A protein surface that combines a β-strand edge with neighbouring helices poses a double problem of recognition. The strand offers backbone groups that need hydrogen-bond partners in the proper register, while the side chains around it, many of them nonpolar, call for a complementary shape. The site considered here belongs to a DUF3303 domain-containing protein from Alphaproteobacteria, and its partner is an 83-residue minibinder. All structures and binding outcomes below are computed predictions, not experimental measurements.

Target sequence: MRMMMRFSIPVERGNEAFEDGTLGQVIQTVITETKAEAAYFMLEGGERTGYIFFDLEDVALLPKWNEIMFAALDAAIDVVPALTFDDLKRGLSS

Starting binder: SAKSRDSGLMVVVEFVMKDGKKSFVVRAYDKETGELLTELELDEDQLDDGEEIEKLLKENGFTDDELPEAMLIVQAFAAPFSN

Predicted structure:
């Protein structure tokens, strides 16, 4: 199932994690392990923010990645299904 | 922080897997119009030199006022992927 993970990192924790290399290491780990098809990084509301799109093969993997992001970056996380236009059309057909 | 910008610019770094290689695209948009102002593609071989990245950003139209945010995002999210 295609998923979108959105995360945001508090400014102070983001600064600390950037300085010691943890930010890059954690993001690289998550992108690699999810086999992300795409990711987008920006500032939102003044916080370091990312959107990662991946195929979720096993729902039991989510707690692992969420805990990595929580523990290392104090991140706020949303994980939701991501629909293509075709998925949306199929869902609305009936 | 993004709140302090006066240029009306939004910087986004896109990650994609392209032919088995990691690829990063840095884009700057006008915040009010949504117009794409500049775009720079970096492959993973270009990510290991922050001075070279900064030079490339300048050459592709990022101003001195825009560079801190662009470098922050690239250094945080793209540069760690260098090999």
């Amino acid at each position: 199932m295609r998923m979108m993970m959105r995360f945001s990192i508090p400014v102070e924790r983001g600064n600390e994690a950037f300085e010691d290399g943890t930010l890059g290491q954690v993001i690289q780990t998550v992108i690699t392990e999810t086999k992300a098809e795409a990711a987008y990084f920006m500032l939102e509301g003044g916080e370091r923010t990312g959107y990662i799109f991946f195929d979720l093969e096993d729902v039991a993997l989510l707690p692992k990645w969420n805990e990595i992001m929580f523990a290392a970056l104090d991140a706020a996380i949303d994980v939701v299904p991501a629909l293509t236009f075709d998925d949306l059309k199929r869902g609305l057909s009936s | 922080s993004a709140k302090s910008r006066d240029s009306g610019l939004m910087v986004v770094v896109e990650f994609v897997m392209k032919d088995g290689k990691k690829s990063f695209v840095v884009r700057a948009y006008d915040k009010e119009t949504g117009e794409l102002l500049t775009e720079l593609e970096l492959d993973e071989d270009q990510l290991d030199d922050g001075e070279e990245i900064e030079k490339l950003l300048k050459e592709n139209g990022f101003t001195d006022d825009e560079l801190p945010e662009a470098m922050l995002i690239v250094q945080a999210f793209a540069a760690p992927f260098s090999n």

In the starting model, the binder's first strand pairs with the target through backbone hydrogen bonds, from Val13 to target Phe41 and from Phe15 to target Ala39. The binder's second helix, from Glu69 to Phe81, lies against both strand and helix residues of the target. Each mutant is made from, and compared with, the best design so far, called the working design.

## Mutant 1: Phe15Ile

Phe15Ile, in the binder's first strand, is predicted to destabilize the complex. The original phenylalanine rests against target Ile31 and Ala39, whereas the mutant cannot be placed on the target with confidence. Isoleucine is hydrophobic and well suited to a strand, so the likely shortfall is in reach and shape.

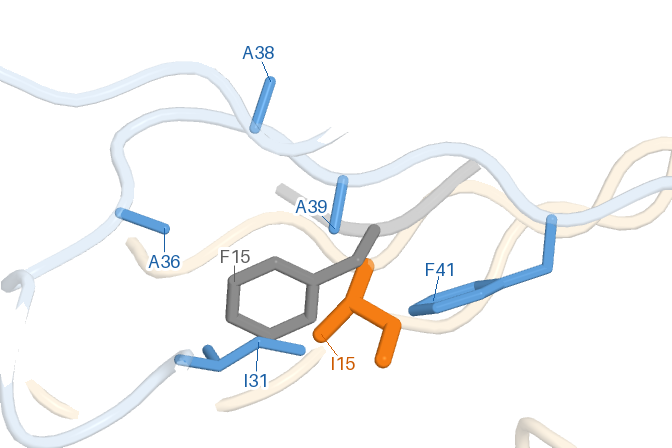
Phe15Ile near target Ile31, Ala39 and Phe41, with the old side chain in gray, the new one in orange and target residues in blue. In every panel, a dashed line is a polar contact in that particular model; the description keeps to bonds found in a majority of the models.

## Mutant 2: Glu69Leu

With Glu69Leu, in the second helix, predicted affinity decreases. Glu69 lies against target Leu43, which might seem a natural partner for another leucine, yet the mutant has no reliable bound arrangement. The contacts do not explain the preference for glutamate.

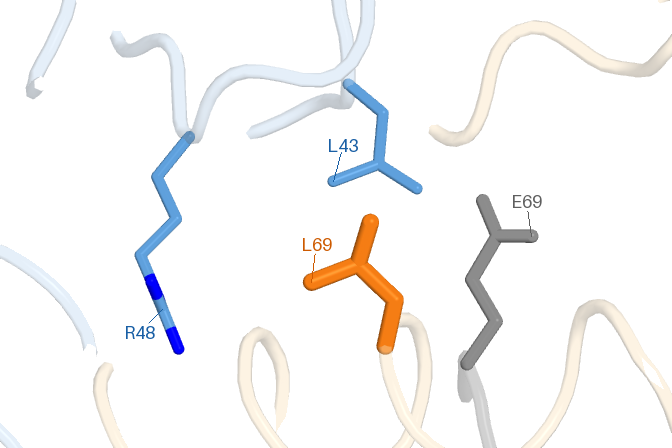
Glu69Leu beside target Leu43 and Arg48.

## Mutant 3: Phe77Tyr

The helix mutant Phe77Tyr ranks lower than the starting binder. Phe77 sits among target Phe7, Ile27, Phe41 and Arg48, and with tyrosine the binding mode becomes uncertain. A hydroxyl is costly to remove from water unless it finds a hydrogen-bond partner, which this largely nonpolar pocket may not supply.

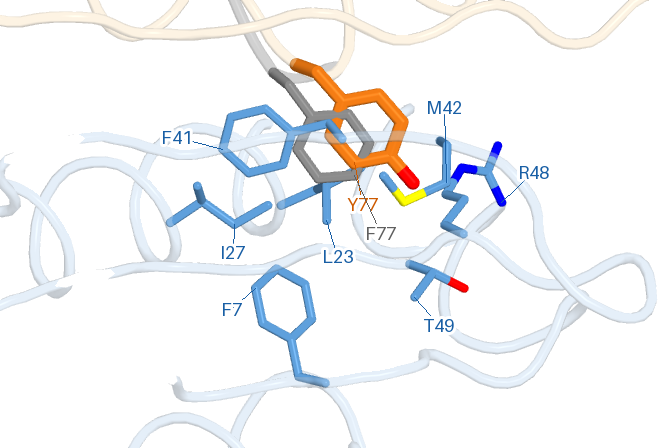
Phe77Tyr among target Phe7, Leu23, Ile27, Phe41 and Arg48.

## Mutant 4: Val12Ile

Val12Ile, in the first strand, is predicted to stabilize the complex greatly. Isoleucine touches target Tyr40 and Met42, just as valine does, while elsewhere binder Ala76 loses its packing against target Phe18. The extra carbon probably fills the space beside Tyr40 and Met42 more completely, and it does so without sacrificing the β-branching that favors a strand. This mutant becomes the working design.

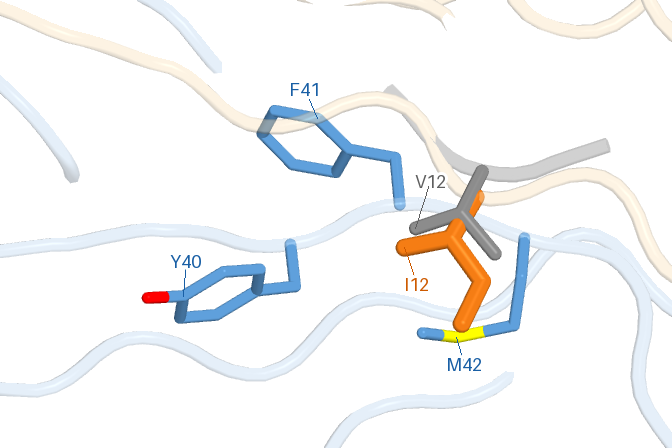
Val12Ile alongside target Tyr40, Phe41 and Met42.

## Mutant 5: Phe77Arg

Predicted affinity decreases sharply with Phe77Arg. The ring that joins the binder's helix to target Phe7, Ile27, Phe41 and Arg48 is gone, and no dependable complex emerges. In the old position, arginine would bring a positive charge into hydrophobic surroundings and close to the like charge of target Arg48, both plausible penalties.

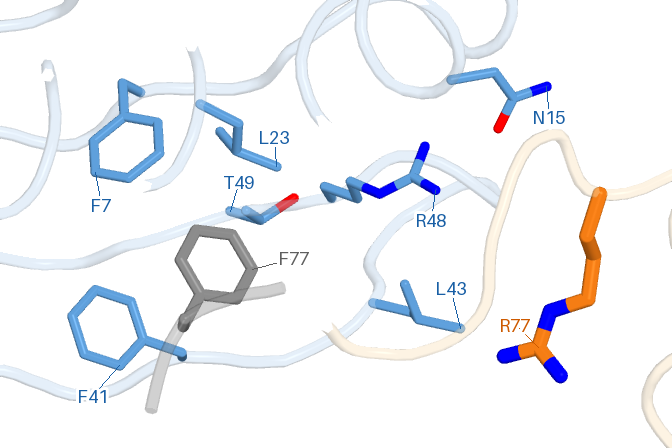
Phe77Arg laid onto the earlier design's pose, with target Phe7, Leu23, Phe41 and Arg48.

## Mutant 6: Val13Tyr and Phe15Trp

Together, the strand mutations Val13Tyr and Phe15Trp are predicted to destabilize the complex severely. In the working design these positions make the backbone hydrogen bonds to target Phe41 and Ala39, and Phe15 also meets target Ile31. The mutant's placement is unresolved. Larger side chains could hold the strands too far apart to pair, although neither mutation can be blamed individually.

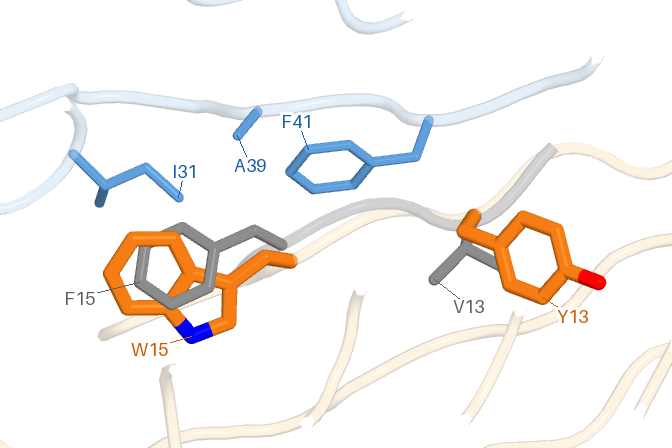
Val13Tyr and Phe15Trp with target Ile31, Ala39 and Phe41.

## Mutant 7: Ile12Arg and Phe81Glu

Combining Ile12Arg in the strand with Phe81Glu in the helix gives a mutant that ranks far lower. Beforehand, Ile12 lies against target Tyr40 and Met42, and Phe81 against target Gln28; afterwards, no contacts can be assigned reliably. Each mutation trades nonpolar surface for a charge that prefers water, so either or both may be responsible.

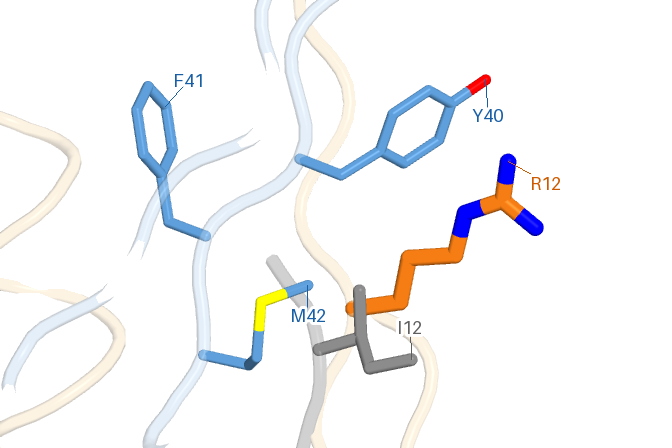
Ile12Arg superimposed on the earlier design's pose, beside target Tyr40, Phe41 and Met42.

## Mutant 8: Gln75Trp

Gln75Trp, in the second helix, brings a large decrease in predicted affinity. Glutamine leans on target Phe18, and although tryptophan could in principle stack on that ring, the model finds no convincing way to dock the mutant. The indole may be too bulky or too rigid here. An aromatic neighbour alone does not guarantee a good site for another ring.

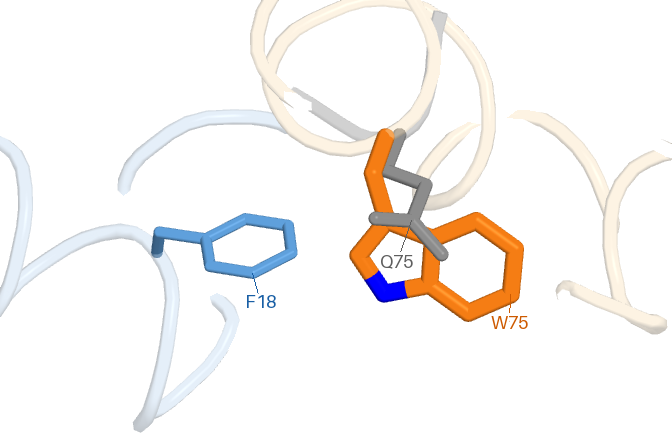
Gln75Trp next to target Phe18.

## Mutant 9: Ile73Leu

Ile73Leu, in the same helix, brings a large increase in predicted affinity. Isoleucine contacts target Phe41, Met42 and Leu43. Leucine keeps Met42 and Leu43 but gives up Phe41, and binder Phe81 gains a contact with target Ile27. Since these side chains are isomers, the benefit presumably comes from shape: leucine branches farther from the backbone, is more comfortable in a helix, and may let this one settle better on the target. The working design now carries Ile12 and Leu73.

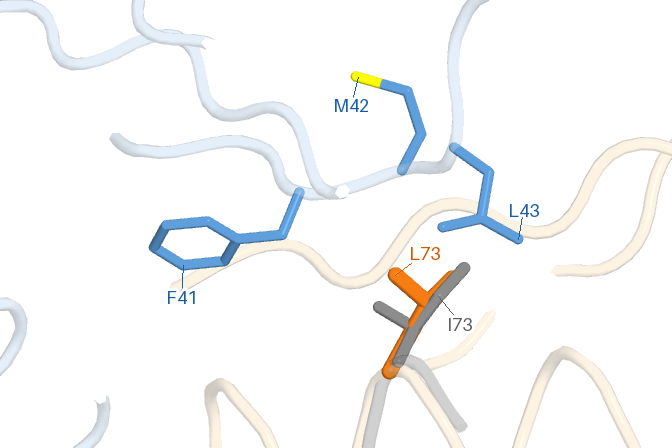
Ile73Leu with target Phe41, Met42 and Leu43.

## Mutant 10: Pro80Ala

Near the end of the helix, Pro80Ala is predicted to destabilize the complex strongly. Proline sits against target Gly24 and takes part in a backbone hydrogen bond with target Gln28, while the alanine mutant lacks a well-defined binding mode. Glycine leaves a shallow hollow on a helix surface, which the proline ring may fill while also fixing the binder's local backbone shape.

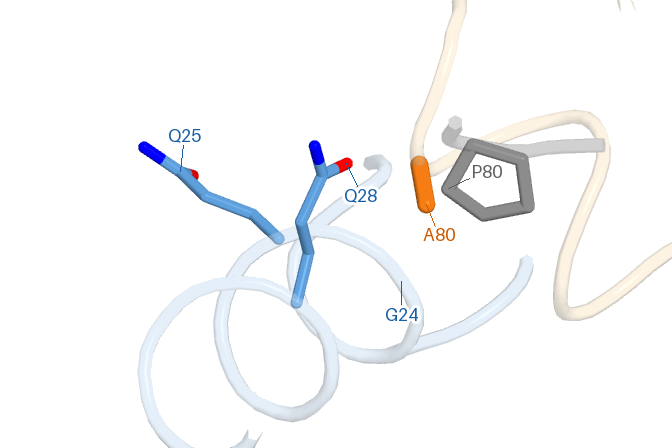
Pro80Ala opposite target Gly24, Gln25 and Gln28.

## Mutant 11: Glu14Leu

The strand mutant Glu14Leu ranks far below the working design. Glu14 both rests on target Tyr40 and hydrogen-bonds to it, and the mutant yields no trustworthy interface. A leucine side chain can offer packing but no hydrogen bond, which suggests that the polar interaction matters.

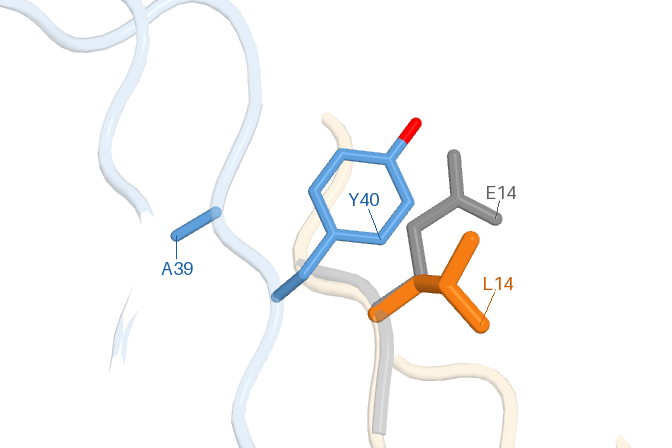
Glu14Leu near target Ala39 and Tyr40.

## Mutant 12: Ala76Phe

When the helix carries Ala76Phe, predicted affinity decreases steeply. Alanine only grazes target Phe18, Leu23, Gly24 and Arg48, whereas phenylalanine packs against Phe18, Leu23 and Arg48. These fuller contacts do not account for the loss. One possibility is that the ring fits only at some cost to the seating of the helix.

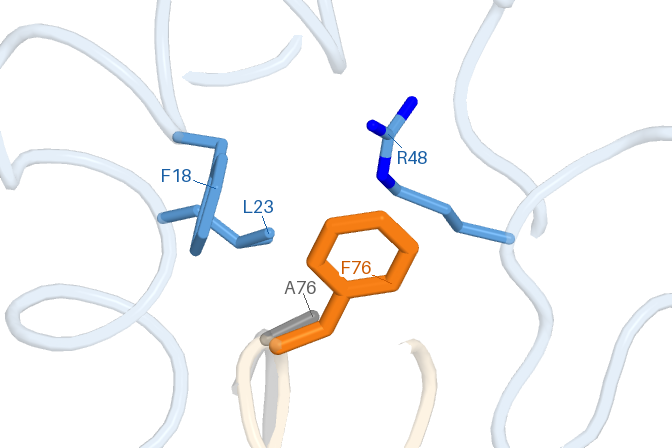
Ala76Phe among target Phe18, Leu23 and Arg48.

## Mutant 13: Glu14Val and Phe15Val

The double strand mutant with Glu14Val and Phe15Val ranks much lower. Val14 still touches target Tyr40 but cannot hydrogen-bond to it through its side chain. Val15 keeps the backbone bond to target Ala39, but now lies against target Phe41 instead of Ile31 and Ala39. The effects cannot be separated, though each agrees with the earlier single mutation at that position. Strand-favoring residues and backbone pairing appear insufficient without the original side-chain interactions.

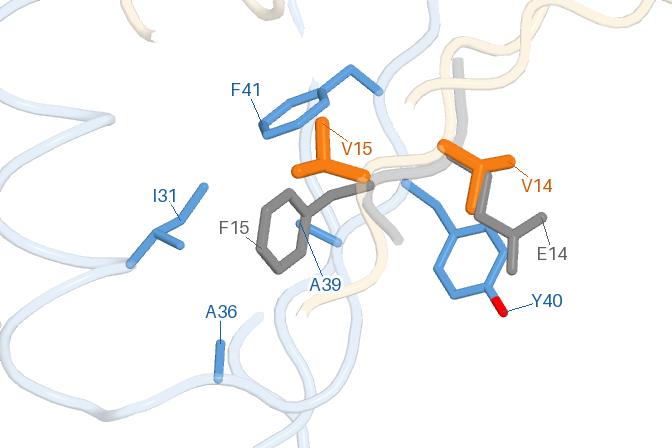
Glu14Val and Phe15Val with target Ile31, Ala39, Tyr40 and Phe41.

## Mutant 14: Phe15Lys and Phe77Trp

Phe15Lys in the strand, paired with Phe77Trp in the helix, is predicted to destabilize the complex greatly. The mutant replaces both the ring against target Ile31 and Ala39 and the ring among target Phe7, Ile27, Phe41 and Arg48, and its position on the target is uncertain. Lysine puts a charge on a nonpolar patch and tryptophan may overfill the pocket, but their shares of the loss are unknown.

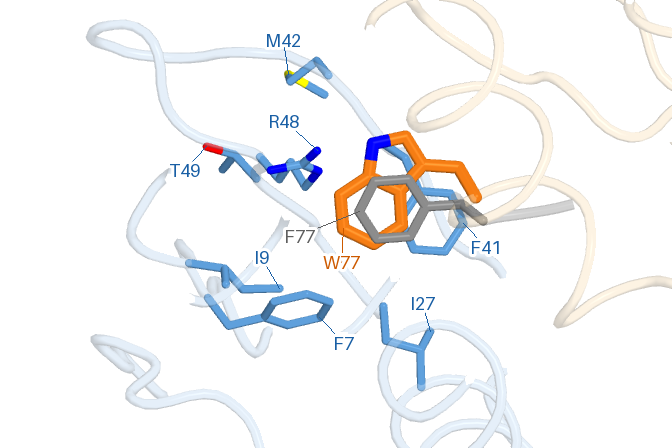
Phe77Trp surrounded by target Phe7, Ile9, Ile27, Phe41 and Arg48.

## Mutant 15: Phe77Leu

A large decrease in predicted affinity follows from Phe77Leu. Leucine retains target Ile27 and Phe41 and gains a backbone hydrogen bond with target Gln28, but no longer reaches target Phe7 or Arg48. The change spreads along the binder's helix: Leu73 picks up target Phe41, Pro80 loses its bond to target Gln28, and Phe81 loses target Ile27 and Gln28. Hydrophobicity alone seems inadequate, perhaps because the flat ring also positions the end of the helix.

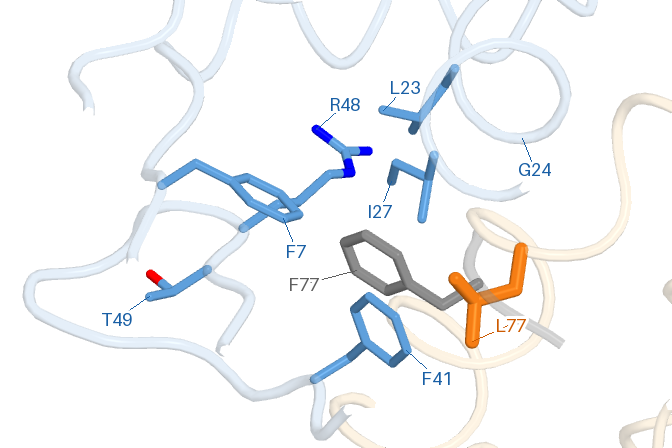
Phe77Leu among target Phe7, Ile27, Phe41 and Arg48.

## Mutant 16: Phe77Tyr in a new background

Phe77Tyr, now in the presence of Ile12 and Leu73, ranks far lower than the working design. This time the contacts can be read. Tyrosine keeps target Ile27 and Phe41 and adds Leu23, but loses Phe7 and Arg48. Binder Ala76 gains target Phe18, while binder Phe81 parts from target Ile27. The ring appears to shift to accommodate its hydroxyl, consistent with a pocket closely matched to phenylalanine.

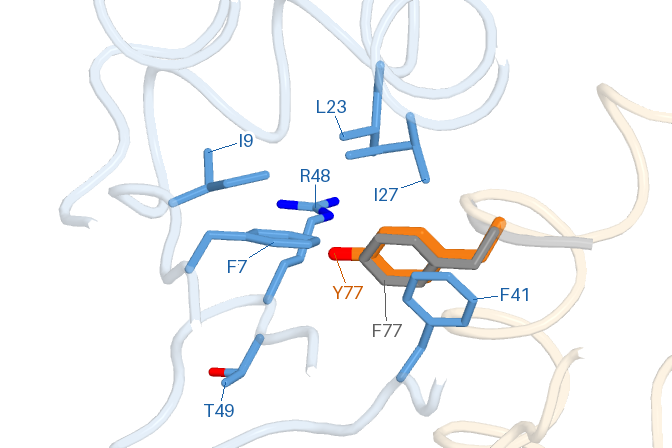
Phe77Tyr with target Phe7, Ile9, Leu23, Ile27, Phe41 and Arg48.

## Mutant 17: Arg5Lys and Ala76Asn

With Arg5Lys in a loop and Ala76Asn in the helix, predicted affinity increases. Neither arginine nor lysine at binder position 5 makes a lasting contact with the target. Asparagine packs against target Phe18, Leu23 and Arg48, which alanine merely brushes, and forms a hydrogen bond to Arg48. Phenylalanine reaches the same neighbours, so a compact side chain able to accept a hydrogen bond may be what distinguishes the outcomes. Ala76Asn is not tested alone, however, and a contribution from Arg5Lys cannot be excluded. Both mutations are kept.

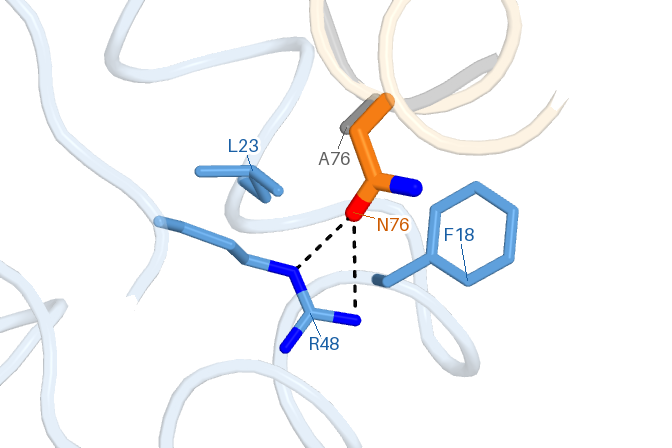
Ala76Asn beside target Phe18, Leu23 and Arg48.

## The resulting design

The best design overall carries Arg5Lys, Val12Ile, Ile73Leu and Ala76Asn. It ranks far higher than the starting binder, and its interface is predicted with confidence.

Final sequence: SAKSKDSGLMVIVEFVMKDGKKSFVVRAYDKETGELLTELELDEDQLDDGEEIEKLLKENGFTDDELPEAMLLVQNFAAPFSN

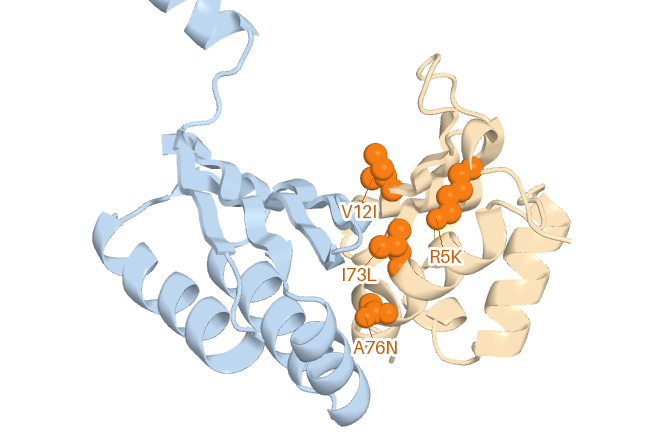
The whole final complex, with the target in pale blue, the binder in pale orange and the side chains that differ from the start as orange spheres.

## What this target wants from a binder

The predictions favor a strand that pairs with target Ala39 and Phe41 through the backbone of binder positions 15 and 13. Its side chains should present isoleucine at 12 to target Tyr40 and Met42, a hydrogen-bonding glutamate at 14 to target Tyr40, and phenylalanine at 15 to target Ile31 and Ala39. Binder Met10 also touches target Met42, but its preferences are untested.

On the binder's helix, the predictions favor phenylalanine at 77 over tyrosine, leucine or arginine for the pocket of target Phe7, Ile27, Phe41 and Arg48. Leucine at 73 suits target Met42 and Leu43, and proline at 80 suits target Gly24 and Gln28. A small hydrogen-bond acceptor at 76, facing target Arg48, and phenylalanine at 81, against target Ile27, Gln28 and Ile31, also appear favorable, though both are judged from double mutants.

The modelled outcomes argue against charges at the nonpolar positions, large aromatic rings at 75 and 76, and leucine in place of Glu14 or Glu69. Added bulk or hydrophobicity is no general route to higher predicted affinity here. The largest predicted gains come from small adjustments to the shape of aliphatic side chains that already meet the target.